# Designing a minibinder against a Burkholderia DjlA N-terminal domain protein

The target was the co-chaperone DjlA N-terminal domain-containing protein from Burkholderia.

Target sequence: MRSYPQNSPQAAARIVALMLVADGHVDRREEQVIEALDVYGQLGLDAAQFARIMKDLHEDRQTSHFHATSHLGATTVNMLTHEIDAPILRRKVLQLCFAVIAADGFLADGEIETIRLILNAWAPSST

Starting binder sequence: MSKKKKKKKERYKRLLEIIEEYLKNRYDKEEKEVLAEIIRELGKMFKDDEEFQKLVKAILKLV

Predicted complex (target, then binder):
Amino acid sequence: MRSYPQNSPQAAARIVALMLVADGHVDRREEQVIEALDVYGQLGLDAAQFARIMKDLHEDRQTSHFHATSHLGATTVNMLTHEIDAPILRRKVLQLCFAVIAADGFLADGEIETIRLILNAWAPSST
Amino acid sequence: MSKKKKKKKERYKRLLEIIEEYLKNRYDKEEKEVLAEIIRELGKMFKDDEEFQKLVKAILKLV
């Protein structure tokens, strides 16, 4: 899993992309929703940059850390969420994740678990 | 009655319950406002379902 700069548009986009591939369902309807919501544009990316992030994430799903084991998935989500600690960017990522869910009308168990992990990772830990 | 629609409603209900649990431990007003807008958008998907709307209203009281 490649590392992106802290609070970068690429790091934020990858979390939204993780939602899109959480159960392996990326179809034309989801692509149309991404375009209609201007997901990558809202993050300051163009379509080619977002497509590259989606492609890299898809290739990483062919590795053992994307197995059906939920603890490996939780480790991945925790790593990706730690790249984002700016409150404004965290809120934007949540807005985009839920906007995709609402517009697509398709919600799988994998997406529910991914949201739970994101929220848990971003819960205040004021230590 | 479509079994697919009942399963879809149940999945979105679980999503709302996850948000509800998260809100019980949150005091960040701006984050709560973002989540409140999300909850309202999800509510629009099931606006004719009284059980779902009751859950939406209950969760919004946490905001």

All structures and binding outcomes here were predicted by computer, and none was measured in the laboratory.

## The helical face around the target's Phe98

The first variant, Ile18→Phe + Ile19→Asp + Glu30→Arg + Leu42→Phe, had far lower predicted affinity than the starting binder. No reliable bound structure emerged. In the binder's helix 1, Ile18 had rested against the target's Arg116 and Ile19 against its Phe98. In helix 2, Glu30 had lain along the target's Arg91, while Leu42 had no consistent partner. A carboxylate against an aromatic ring and an arginine beside another arginine were both plausible liabilities, though neither was tested alone.

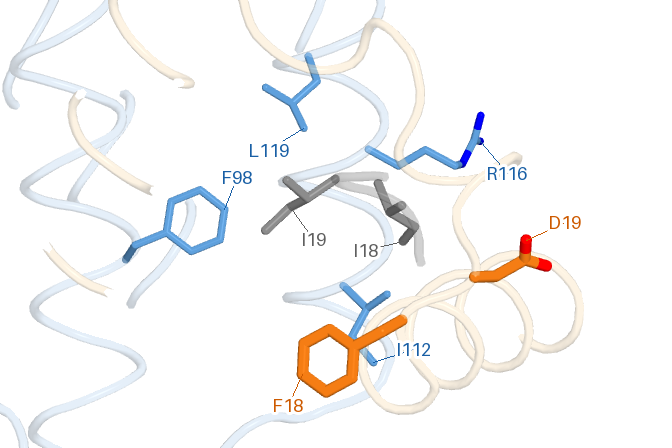
Ile18→Phe and Ile19→Asp, laid onto the earlier pose near the target's Phe98 and Arg116, with old side chains gray, new ones orange and target residues blue. Here and below, any dashes link polar atoms that lie close in one sampled model; the description keeps to bonds found in a majority of the models.

Arg11→Lys + Glu30→Leu + Ile38→Leu + Met45→Gln lowered predicted affinity. Arg11, in helix 1, had touched the target's Leu107 and Ile112 and formed a salt bridge with its Asp109, whereas lysine kept only Leu107. In helix 2, Leu30 hardly reached the target's Arg91, and Gln45 was as marginal as the methionine had been. Leu38 still met the target's Phe98 and the binder's Leu35 joined it, but Leu15 and Ile19 lost that ring. The cost may have been spread over several sites.

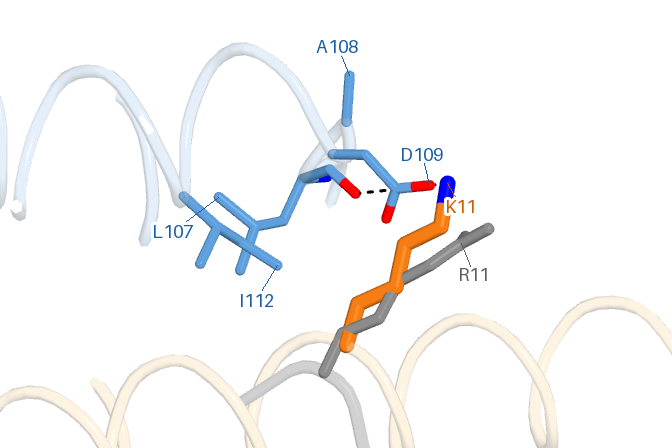
Arg11→Lys beside the target's Leu107, Asp109 and Ile112.

With Arg14→His + Ile19→Asp + Tyr22→Val + Glu31→Gln, predicted affinity fell sharply, and the binder could not be placed with confidence. Arg14 had only grazed the target's Asp109, but Tyr22, late in helix 1, had covered its Leu119 and Ala123, and Glu31 in helix 2 had lain against its Arg91. Valine offered much less surface than tyrosine, and glutamine removed a complementary charge. Aspartate facing the target's Phe98 was again a suspect, without being isolated.

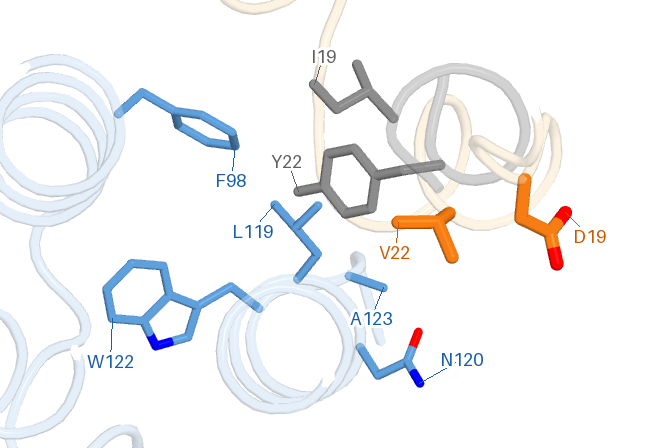
Tyr22→Val and Ile19→Asp, laid onto the earlier pose near the target's Phe98, Leu119 and Ala123.

## The binder's loop and the helices beside it

Arg26→Ile raised predicted affinity, and this variant became the current lead. In the loop after helix 1, the arginine had hydrogen-bonded to the backbone of the target's Trp122 and leaned on its Pro124. Isoleucine kept only the proline contact, and the binder's Glu30 also slipped off the target's Arg91. A compact nonpolar group may have suited the proline ring better than a flexible charged one, but the contacts alone did not explain the gain.

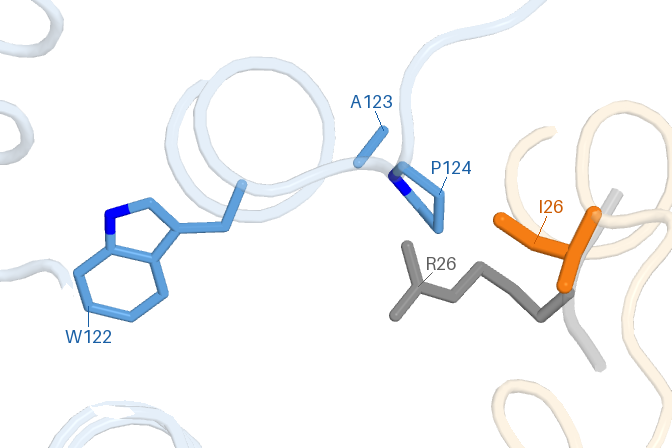
Arg26→Ile next to the target's Trp122, Ala123 and Pro124.

Predicted affinity was far lower for Arg11→Lys + Ile18→Lys + Glu37→Asn + Phe52→Tyr than for the current lead. The binder shifted, and its Ile26 left the target's Pro124. Arg11 had hydrogen-bonded to the backbone of the target's Gly105 and Leu107, while lysine merely brushed Asp109 and Ile112. Residue 18 traded the target's Ile112, Ile115 and Arg116 for Leu119 and a hydrogen bond to Asn120. Residue 37 in helix 2 lost a salt bridge to the target's Arg91, and residue 52 in helix 3 lost its Ala102 contact. No single mutation could be blamed.

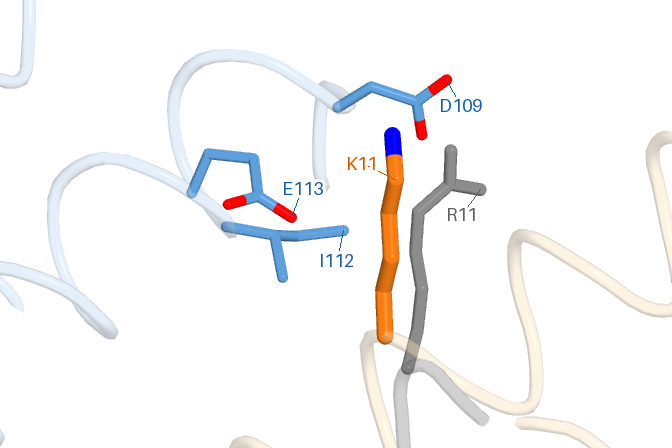
Arg11→Lys near the target's Asp109, Ile112 and Glu113, with the old binder laid onto the new pose.

Glu41→Lys left predicted affinity about the same and was not kept. This helix 2 glutamate had only skimmed the target's Gln95, and lysine found no lasting partner. The position probably lay too far from the interface for a charge reversal to matter.

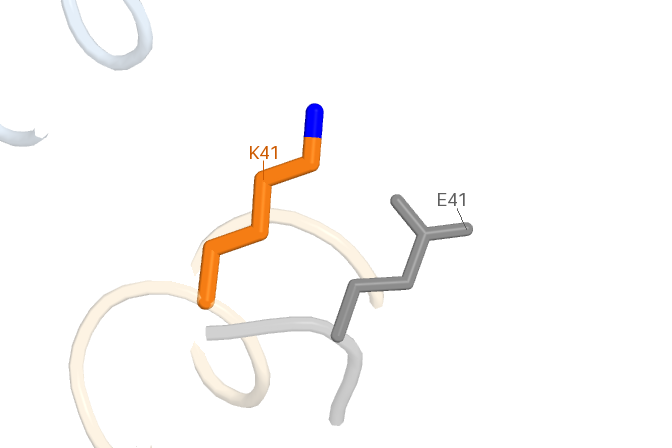
Glu41→Lys, with the old binder laid onto the new pose and no target residue near enough to draw.

Shortening an acid with Glu31→Asp gave higher predicted affinity, and the mutation joined Ile26 in the current lead. The glutamate had been resting on the target's Pro124, whereas aspartate formed a salt bridge with its Arg91. The binder's Glu30 also returned to Arg91, its Lys8 settled against the target's Gly105, and its Tyr12 gained a hydrogen bond to the backbone of Ile101. The shorter side chain seemed to place its charge better and help seat the whole binder.

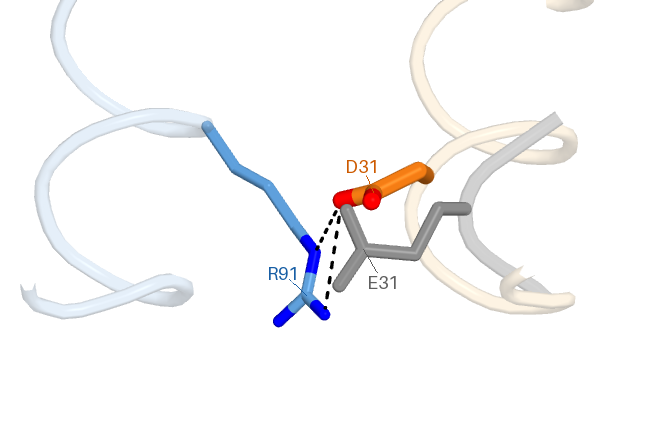
Glu31→Asp beside the target's Arg91, with the old binder laid onto the new pose.

At the same position, Asp31→Tyr made predicted affinity much lower. The complex could no longer be modelled reliably. Tyrosine removed the charge that had paired with the target's Arg91 and added a bulky ring, either of which could have been responsible.

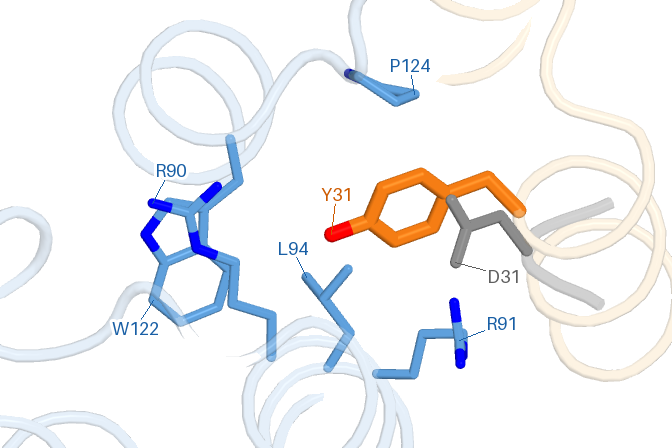
Asp31→Tyr among the target's Arg90, Arg91, Leu94, Trp122 and Pro124.

## Side chains facing the target's helices

Tyr22→Trp caused a large drop in predicted affinity. Tryptophan retained tyrosine's contacts with the target's Leu119 and Ala123, reached Leu94 and hydrogen-bonded to the Leu119 backbone. However, the binder's Ile26 came off the target's Pro124. The larger ring may have displaced the neighboring loop, so that extra local contacts came with a poorer overall fit.

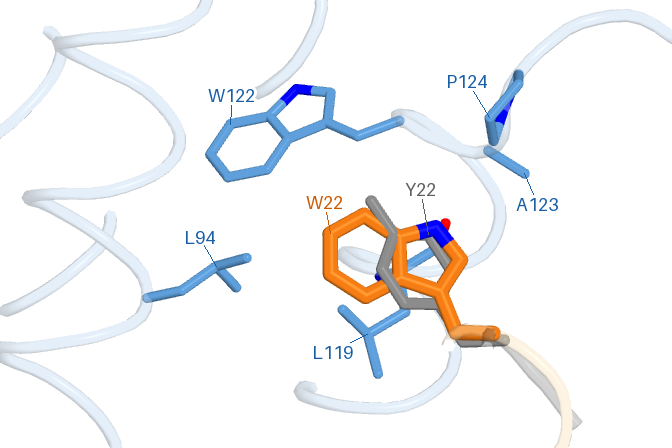
Tyr22→Trp near the target's Leu94, Leu119, Ala123 and Pro124.

On its own, Leu42→Phe made little difference to predicted affinity and was set aside. The leucine in helix 2 had just reached the target's Phe98, Ile101 and Ala102. Phenylalanine sat firmly against them, but the binder's Met45 lost its contact with Ala102. The gain and loss may have cancelled.

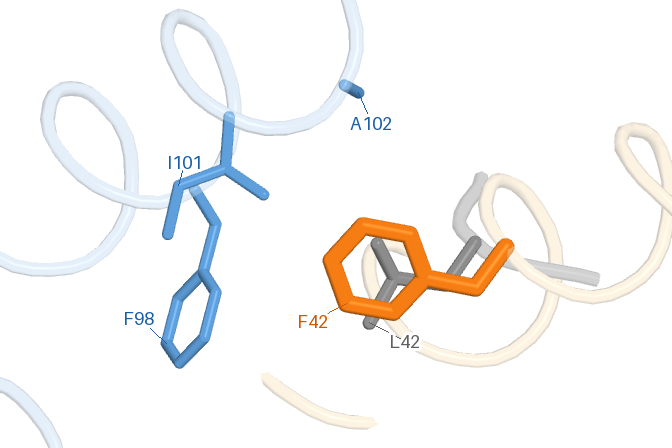
Leu42→Phe facing the target's Phe98, Ile101 and Ala102.

Predicted affinity went down with Asp28→Lys. This loop aspartate had formed a salt bridge with the target's Arg91. Lysine made no stable contact, and the salt bridge from the binder's Glu30 to Arg91 disappeared too. A positive charge probably disturbed the acidic cluster around that arginine.

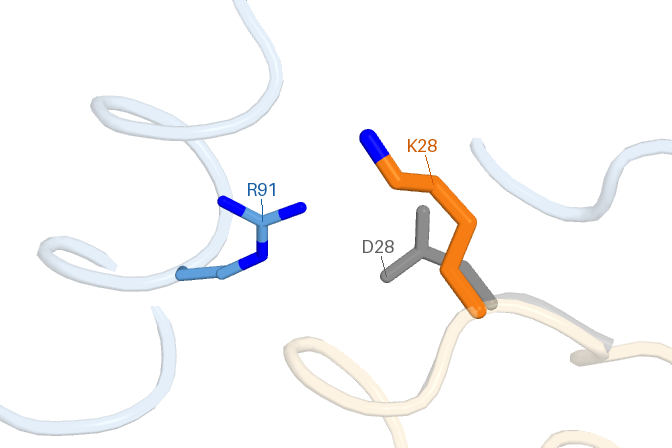
Asp28→Lys near the target's Arg91.

Val56→Ala had essentially no effect on predicted affinity, and the current lead stood. Neither side chain at this helix 3 position engaged the target, so trimming it presumably cost the interface nothing.

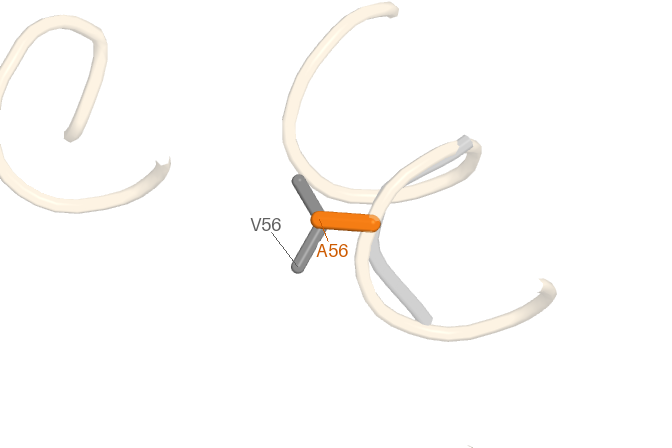
Val56→Ala, with no target residue close enough to be drawn.

## Around the target's Gly105 loop and Arg91

The variant Tyr12→Phe + Ile18→Met + Ile26→Met + Asp31→Tyr showed much lower predicted affinity. It yielded no trustworthy bound structure. Phenylalanine lacked the hydroxyl with which Tyr12, in helix 1, could bond to the backbone of the target's Ile101. Flexible methionines replaced the isoleucines facing the target's Arg116 and Pro124, and the Asp31 salt bridge was removed. Because Asp31→Tyr had been so damaging alone, this result said little about the other mutations.

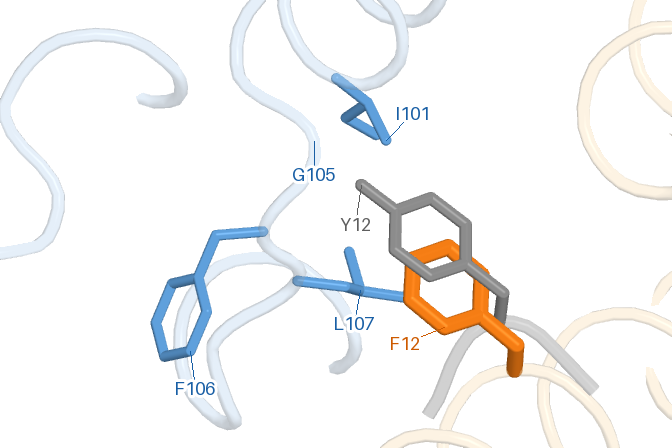
Tyr12→Phe beside the target's Ile101, Gly105, Phe106 and Leu107.

Tyr12→Gln also cut predicted affinity steeply. Tyrosine had combined its backbone hydrogen bond with packing against the target's Ile101 and Leu107, while glutamine scarcely reached Leu107. The binder's Lys8 lost its hold on the target's Gly105, and its Leu15 lost Phe98. These wider losses suggested that the tyrosine anchored this stretch of helix 1.

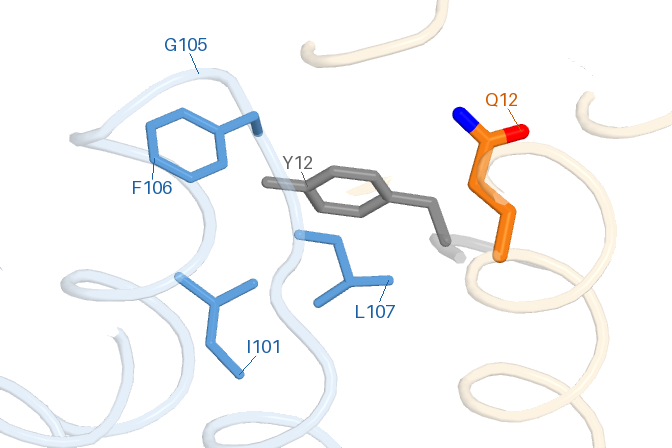
Tyr12→Gln near the target's Ile101, Gly105 and Leu107.

Predicted affinity held roughly level with Val34→Leu, which was not adopted at this point. Both side chains lay against the target's Arg91 and Gln95 from helix 2. There appeared to be room for the extra carbon, but it found no new partner.

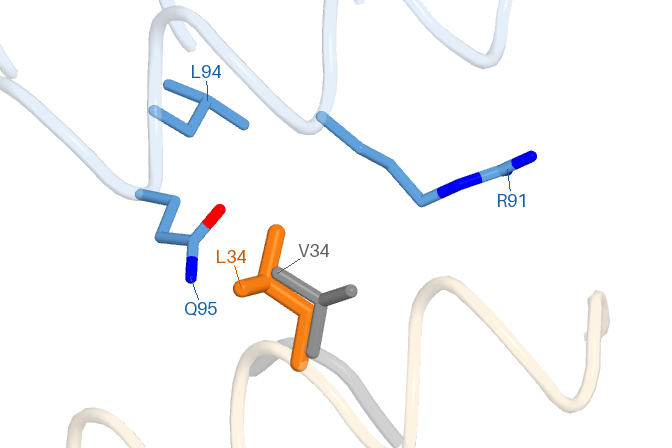
Val34→Leu facing the target's Arg91, Leu94 and Gln95.

Going larger with Val34→Phe lowered predicted affinity. The ring kept the target's Arg91 and Gln95 and added Leu94, but the binder's Glu30 no longer packed against Arg91. Since leucine had been tolerated, a rigid aromatic group may have been too bulky beside the acidic cluster.

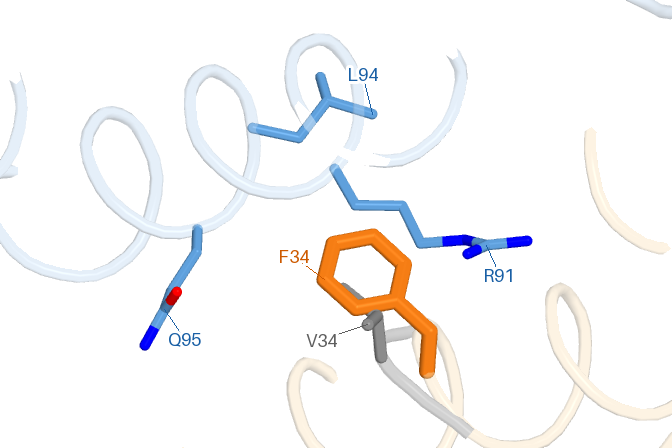
Val34→Phe against the target's Arg91, Leu94 and Gln95.

Lys8→Arg + Arg11→Lys + Asn25→Lys + Val34→Leu produced higher predicted affinity, and all four mutations entered the current lead. Arg8 kept the hydrogen bond to the backbone of the target's Gly105 but no longer packed there. Lys11, unlike in earlier combinations, preserved the arginine's contacts: the hydrogen bond to the target's Leu107 backbone, packing on Leu107 and Ile112, and the Asp109 salt bridge. At the end of helix 1, Asn25 had only grazed the target's Pro124, whereas lysine lay against Ala123. Leu34 now reached the target's Leu94 as well. Added packing might explain the gain, but Val34→Leu had been neutral alone, and no mutation could be credited individually.

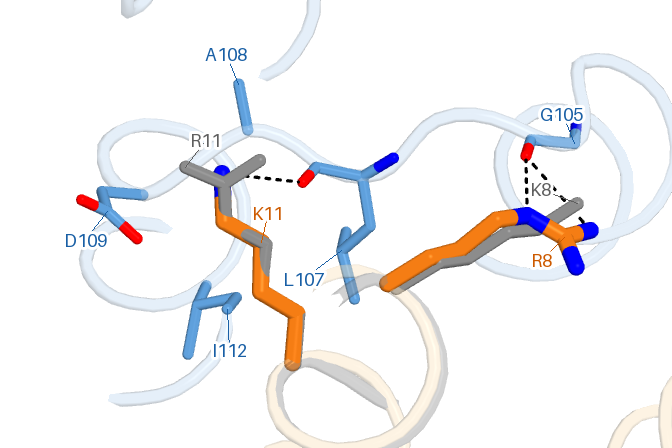
Arg11→Lys and Lys8→Arg along the target's Gly105, Leu107, Asp109 and Ile112.

For Leu15→Glu + Ile19→Gly + Tyr22→Ala + Lys25→Leu, predicted affinity was far lower. No dependable binding position was found. Leu15 had nestled among the target's Phe98, Ile101, Leu107 and Ile115, an unfavorable place for a charge. Glycine and alanine stripped away the side chains covering the target's Phe98, Leu119 and Ala123, and leucine replaced the lysine on Ala123. Together the mutations probably dismantled the hydrophobic face of helix 1, which glycine may also have destabilized.

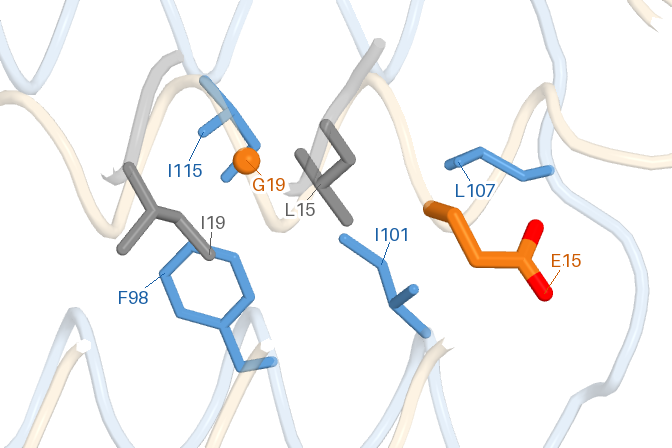
Leu15→Glu and Ile19→Gly, laid onto the earlier pose near the target's Phe98, Ile101, Leu107 and Ile115.

Tyr12→Trp reduced predicted affinity, though less severely than glutamine had in the previous lead. Tryptophan still covered the target's Ile101 and Leu107, and both it and the binder's Met45 reached Gly105. However, the hydrogen bond to the target's Ile101 backbone vanished, as did the binder's Lys11 bond to Leu107 and its Leu15 contact with Ile101. An aromatic ring seemed to do part of the job, with tyrosine's size and hydroxyl completing the fit.

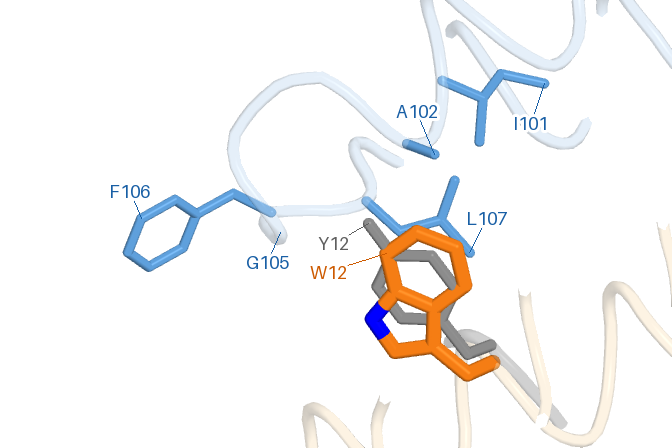
Tyr12→Trp near the target's Ile101, Ala102, Gly105 and Leu107.

## The complete interface

The best design overall carried Lys8→Arg + Arg11→Lys + Asn25→Lys + Arg26→Ile + Glu31→Asp + Val34→Leu. Its predicted affinity was far higher than the starting binder's, and its interface was modelled with confidence.

Final binder sequence: MSKKKKKRKEKYKRLLEIIEEYLKKIYDKEDKELLAEIIRELGKMFKDDEEFQKLVKAILKLV

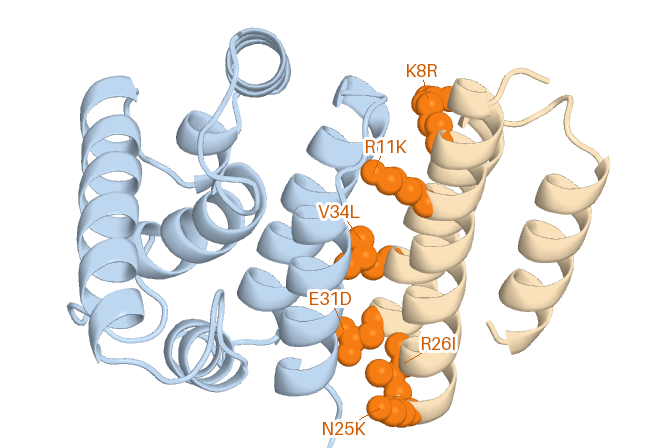
The whole final complex, with the target pale blue, the binder pale orange and side chains that differ from the start as orange spheres.

The predictions favored a hydrophobic center, with the binder's Leu15, Ile19 and Ile38 gathered on the target's Phe98 and Ile18 lying along its Arg116. Variants that put charge at binder positions 15, 18 or 19 fared badly, although each also carried other mutations.

At one end, they favored tyrosine at binder position 12, against the target's Ile101 and Leu107, and long basic side chains at 8 and 11 to reach its Gly105 loop and Asp109. At the other, they favored tyrosine at 22 on the target's Leu119 and Ala123, and isoleucine at 26 on its Pro124. The target's Arg91 was best met by acids at binder positions 28, 30 and 31, especially aspartate at 31, with valine or leucine at 34. Binder positions 41, 42 and 56 tolerated the single mutations tried.

The predictions argued against lysine at binder position 28, glutamine at 12, and oversized rings: tryptophan at 12 or 22, tyrosine at 31 and phenylalanine at 34. This target favored side chains that fitted their own site while leaving their neighbors' contacts intact.